The target is the BAH domain of chromatin structure-remodeling complex subunit RSC2 from Saccharomyces cerevisiae.

Target sequence: ISYHVGDWALLRNQNDPQKPIVGQIFRLWKTPDGKQWLNACWYYRPEQTVHRVDRLFYKNEVMKTGQYRDHLVSNLVGKCYVIHFTRYQRGNPDMKLEGPLFVCEFRYNESDKIFNKIR

Starting antibody Fv, numbered sequentially along each chain: VH: QVQLVQSGAEVKKPGASVKVSCKASGYTFTSYGINWMRQAPGQGLEWMGWIDPGRELPTYADKFQGRVTFTLDTSISTAYMELSRLRSDDTAVYYCAREDKKDDNNYIGFGIWGQGTLVTVSS VL: DVVMTQSPLSLPVTLGQPASISCRSSQSLLFSDGNTYLHWYLQKPGQSPQLLIYLASNRASGVPDRFSGSGSGTDFTLKISRVEAEDVGVYYCMQNLQLPFTFGQGTKLEIK

All structures and binding effects described here are computed predictions, not laboratory measurements.

The first candidate makes the swaps heavy G33S and D52Y. Gly33 grazes target Leu56, while Asp52 rests against it and hydrogen-bonds to the backbone of target Phe57. Computed binding is essentially unchanged, so the start remains the working design. Tyr52 keeps the packing but loses the hydrogen bond, which new contacts elsewhere may offset.

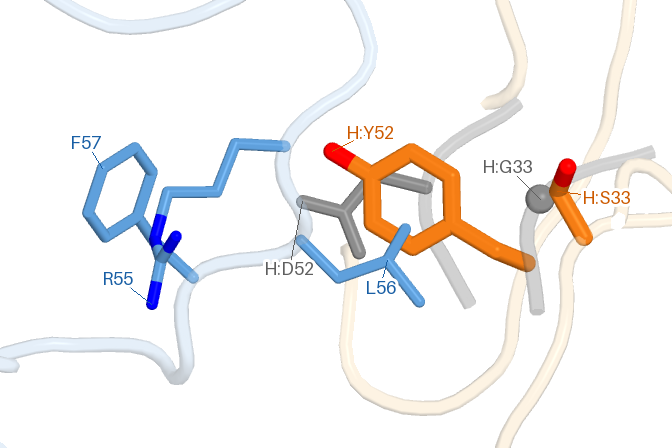
Heavy D52Y and G33S near target Leu56 and Phe57, with old side chains gray, new ones orange and target residues blue. Throughout, dashed lines are the polar contacts of just the one model drawn; the description keeps to bonds found in a majority of the models.

Next come heavy W50N, D104Q and N105D with light S32N. Trp50 lies against target Asp54 and Leu56, Asp104 meets target Arg55 and Phe106, Asn105 holds target Ile114 and Phe115, and Ser32 is peripheral. The candidate ranks far worse. It has no reliable pose, though lost tryptophan packing is one plausible cause.

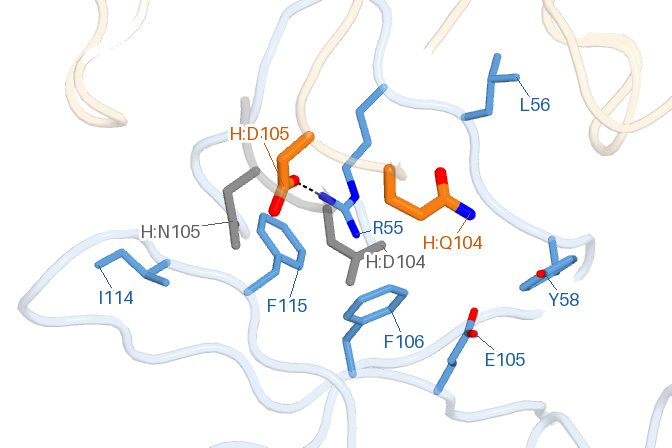
Heavy D104Q and N105D with target Arg55, Phe106, Ile114 and Phe115.

Heavy E99Y and N105F are combined with light F31L and Y37E. Glu99 forms a salt bridge with target Arg52, both light-chain rings press against that arginine, and Asn105 hydrogen-bonds to the backbone of target Phe115. Computed binding drops sharply. The placement is uncertain, but removing the arginine's charged and aromatic partners together may be too much.

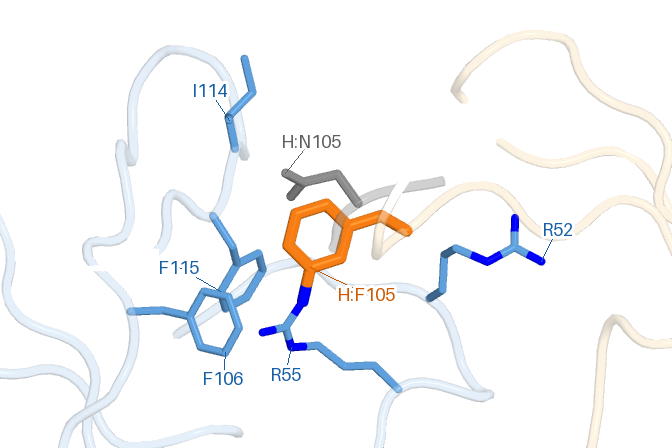
Heavy N105F with target Ile114 and Phe115.

Another candidate pairs heavy Y107D with light F31I. Tyr107 covers target Asp54 and Arg55 and bonds to the backbone of target Leu56, while Phe31 flanks target Arg52. This is expected to be a much weaker binder. No dependable pose emerges; a carboxylate near target Asp54 could be repelled.

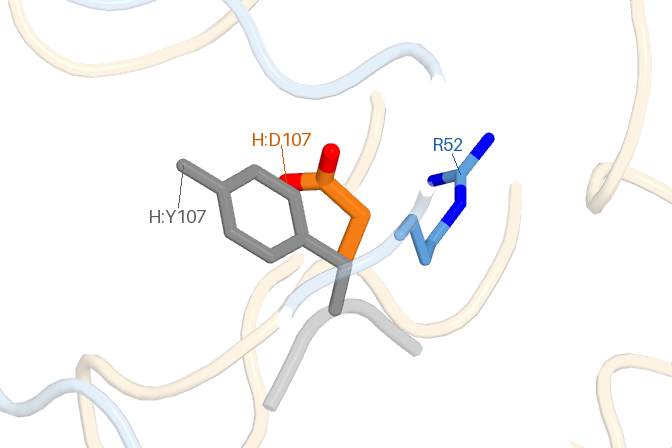
Heavy Y107D and target Arg52, with the old binder overlaid on the new pose.

Heavy R55F and N105F replace an arginine lying along target Phe57 and Tyr58 and the asparagine bonded to target Phe115. The pair comes out far behind in the prediction. Without a trustworthy pose the cause stays open, although phenylalanine cannot supply either side chain's polar interactions.

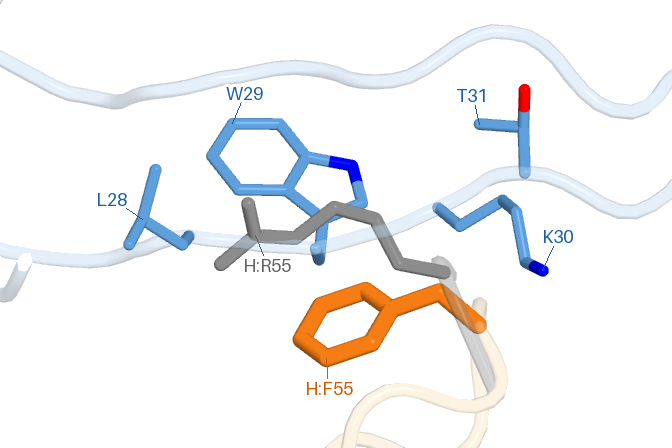
Heavy R55F and target Leu28 to Thr31, with the old binder overlaid on the new pose.

Heavy S31D, K101E, N106W and Y107L follow. Ser31 brushes target Leu56, Lys101 and Asn106 have no lasting contact, and Tyr107 sits on target Asp54 and Arg55. The result is a far poorer predicted binder. Its pose is unresolved, but losing Tyr107, the only well-engaged residue of the set, is a reasonable suspect.

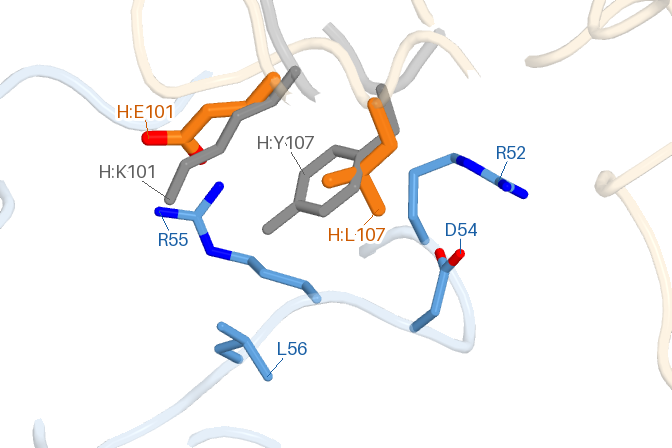
Heavy Y107L and K101E with target Arg52, Asp54, Arg55 and Leu56.

Light Y37D and F101G remove the tyrosine against target Arg52 and the phenylalanine against target Val53 and Asp54. The candidate ranks level with the working design. Gly101 loses the packing, while light Asp37 and Asp33 form salt bridges with target Arg52, so charge pairing may compensate.

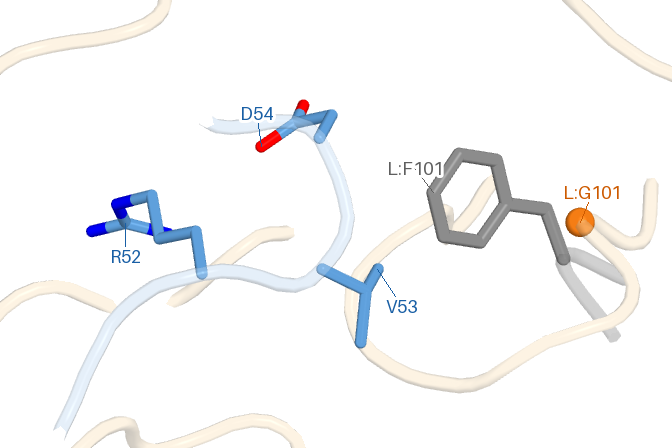
Light F101G with target Arg52, Val53 and Asp54.

Heavy S31D, E56G, K102I and N106H change residues with no steady contact beyond Ser31's faint touch on target Leu56. Predicted binding hardly moves. Asp31 skims target Leu56 and Tyr58 and the others stay unengaged, which probably explains the tolerance.

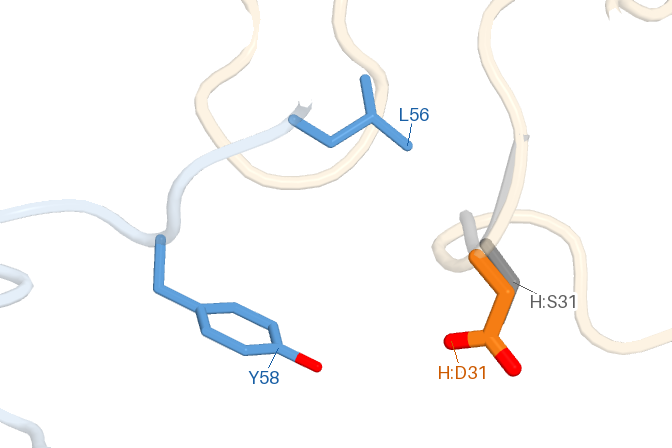
Heavy S31D with target Leu56 and Tyr58.

Heavy G54K and E99F arrive with light Y37L and F101L. Gly54 grazes target Phe57 and Lys59, Glu99 and Tyr37 engage target Arg52, and Phe101 contacts target Val53 and Asp54. The prediction is roughly a tie. Lys54 now lies along target Leu56 to Tyr58, Leu37 keeps its arginine contact, and Leu101 mostly lets go. Phe99 loses the salt bridge but also removes a negative charge near target Asp54, so gains and losses may cancel.

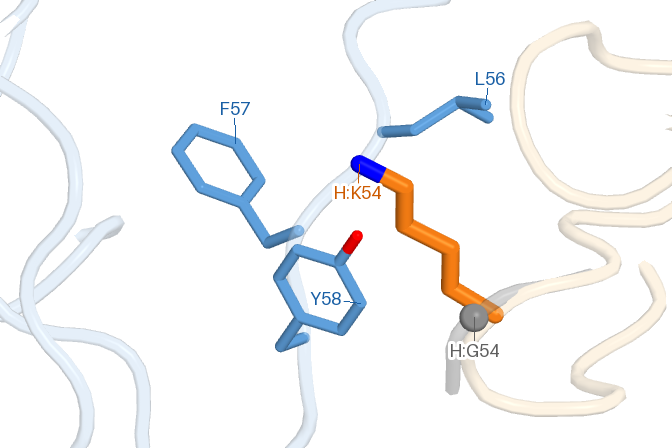
Heavy G54K with target Leu56, Phe57 and Tyr58.

Heavy Y32H and light N96V alter a tyrosine just reaching target Leu56 and an asparagine whose backbone bonds to target Arg52. The ranking stays about the same. Both contacts survive, as is reasonable for a marginal touch and a bond that needs no particular side chain.

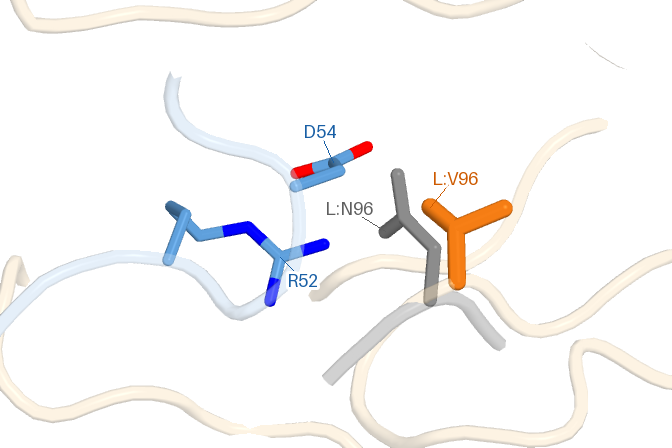
Light N96V with target Arg52 and Asp54.

Heavy S31T and light Y37L, still made on the starting sequence, change the serine near target Leu56 and the tyrosine on target Arg52. Computed binding goes up, and this becomes the working design. Both new residues keep the old contacts, but heavy Asn105 gains a hydrogen bond to target Arg55, and heavy Tyr107 adds contacts with target Arg52 and Leu56. Light Asn96 loses its backbone bond. The benefit may come from this resettling, and neither swap can be credited alone.

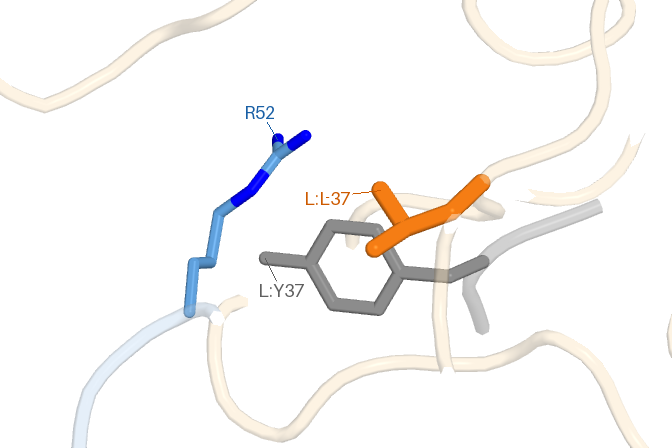
Light Y37L with target Arg52.

On that background come heavy R55K and K102W with light S32M and L99W. Arg55 lies on target Phe57 and Tyr58, Leu99 touches target Val53, and the others have no stable contact. This candidate ranks worse. Lys55 gains bonds to the target backbone, Met32 reaches target Val50, and Trp99 stays on target Val53. However, heavy Asp52 and Asn105 lose hydrogen bonds and heavy Asp104 loses a salt bridge to target Lys117, which may outweigh the additions.

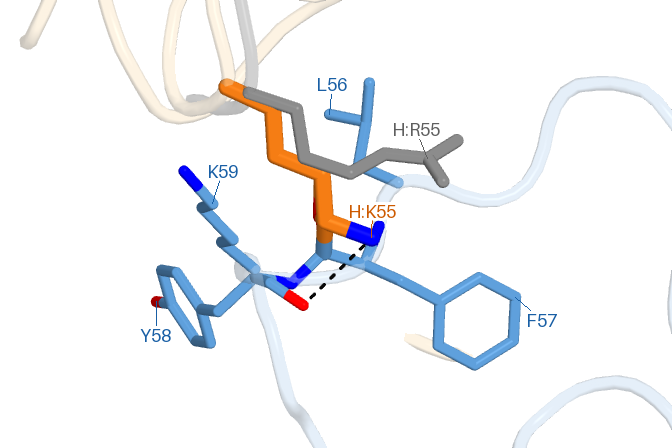
Heavy R55K and target Leu56 to Lys59, with the old binder overlaid on the new pose.

Light L37Y and L99W exchange the leucines on target Arg52 and Val53 for aromatics. The model expects a weaker binder. The rings keep those partners, but heavy Asp52 and Asn105 again lose their bonds to target Phe57 and Arg55. Trp99, shared with the previous candidate, may fit awkwardly in this pose.

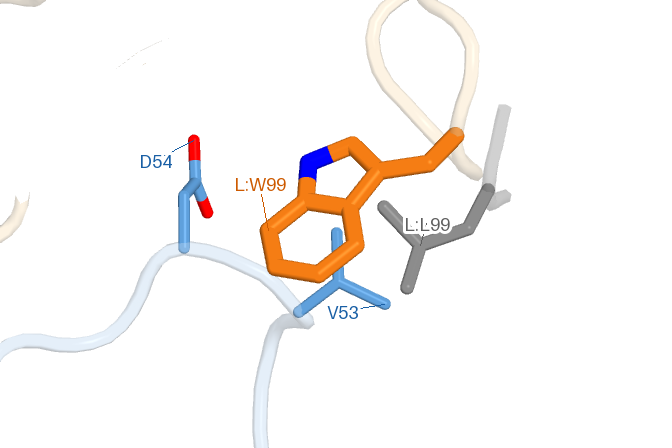
Light L99W with target Val53 and Asp54.

The next candidate repeats light L37Y and L99W and adds heavy W50M and R55K. Trp50 contacts target Asp54 and Leu56, and Arg55 contacts target Phe57 and Tyr58. It comes out slightly ahead in the prediction, and all four swaps enter the working design. The pose shifts: Lys55 forms a salt bridge with target Glu61, bonds to the backbone of target Leu56, and lies against target Tyr58 and Phe85. Met50 and Trp99 both touch target Asp54, and heavy Gly54 and Leu57 join the interface as heavy Asp52 leaves. The heavy swaps together separate this from the previous candidate, perhaps because the slimmer methionine allows a pose that suits Lys55 and Trp99.

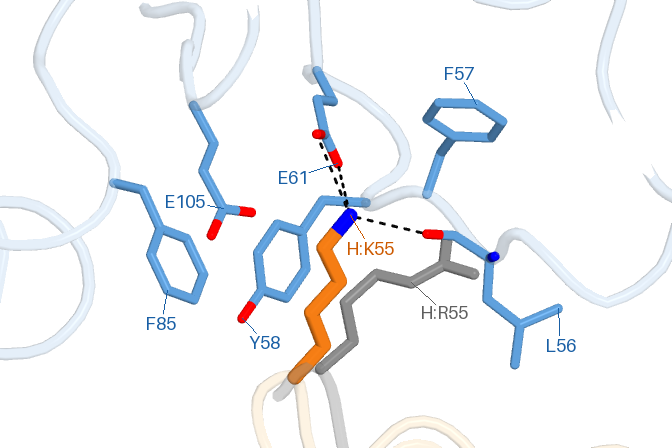
Heavy R55K and target Leu56, Tyr58, Glu61 and Phe85, with the old binder overlaid on the new pose.

Heavy P58A and K102W replace residues with no persistent target contact. The candidate is a better predicted binder, and both swaps are kept. Ala58 only brushes target Leu56, Trp102 stays unengaged, and heavy Tyr107 loses its packing on target Asp54. These contacts do not explain the gain, though removing proline might relax the loop.

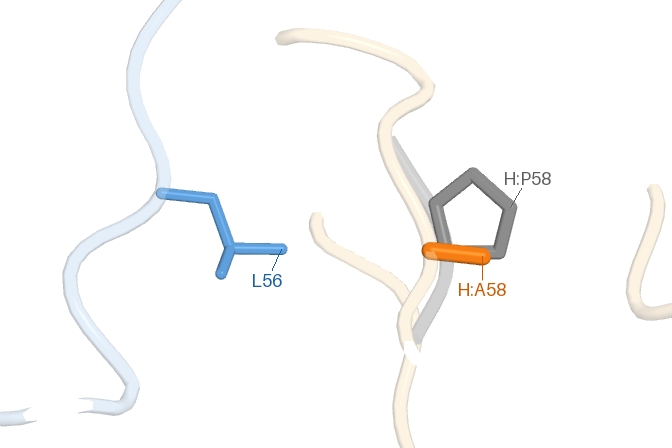
Heavy P58A with target Leu56.

Heavy K55W and light F31Q replace the lysine paired with target Glu61 and the ring spanning target Val50, His51 and Arg52. Computed binding falls steeply, so neither is kept. No pose is convincing; losing the lysine's polar contacts, the ring's packing, or both could be responsible.

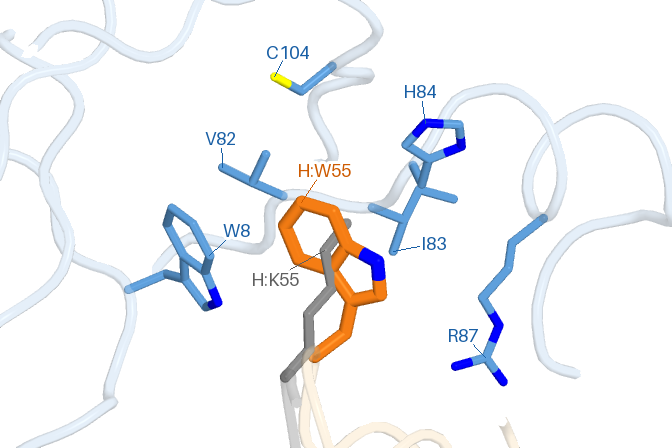
Heavy K55W and target Val82, Ile83, His84 and Arg87, with the old binder overlaid on the new pose.

The best design overall carries heavy S31T, W50M, R55K, P58A and K102W plus light L99W, with light Tyr37 restored. It ranks far better than the start, and its interface is predicted with confidence.

Final sequence: VH: QVQLVQSGAEVKKPGASVKVSCKASGYTFTTYGINWMRQAPGQGLEWMGMIDPGKELATYADKFQGRVTFTLDTSISTAYMELSRLRSDDTAVYYCAREDKWDDNNYIGFGIWGQGTLVTVSS VL: DVVMTQSPLSLPVTLGQPASISCRSSQSLLFSDGNTYLHWYLQKPGQSPQLLIYLASNRASGVPDRFSGSGSGTDFTLKISRVEAEDVGVYYCMQNLQWPFTFGQGTKLEIK

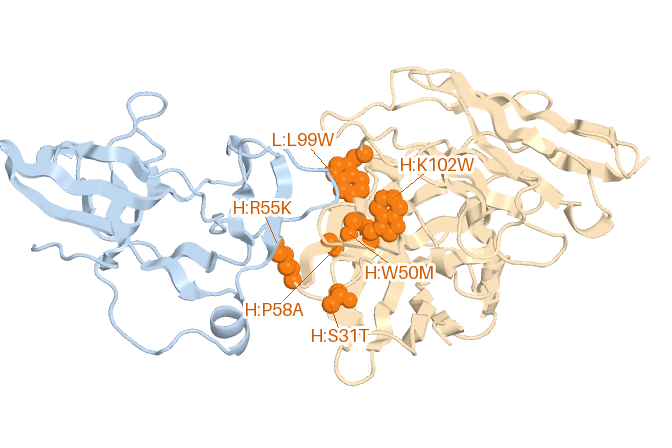
The final complex, with the target pale blue, the binder pale orange and side chains that differ from the start as orange spheres.

The predictions favor a binder that grips the target loop from Val50 to Glu61. Around target Arg52, that means an aromatic at light 31, an acid at heavy 99, and tyrosine or leucine at light 37, although the acid is replaceable in one combination. Target Val53 takes large hydrophobic side chains at light 99 and 101. Further along, lysine at heavy 55 supplies both charge pairing and packing, and heavy Leu57 covers target Leu56 to Tyr58. Heavy Lys55 and light Trp99 come out ahead only alongside heavy Met50, so they are best treated as a set.

The predictions also favor keeping small polar residues at heavy 104 and 105, beside target Phe106 and Phe115. Replacing heavy Asn105, heavy Tyr107 or light Phe31, or putting an aromatic at heavy 55, is best avoided: every candidate that does so ranks far worse, though none tests such a swap alone.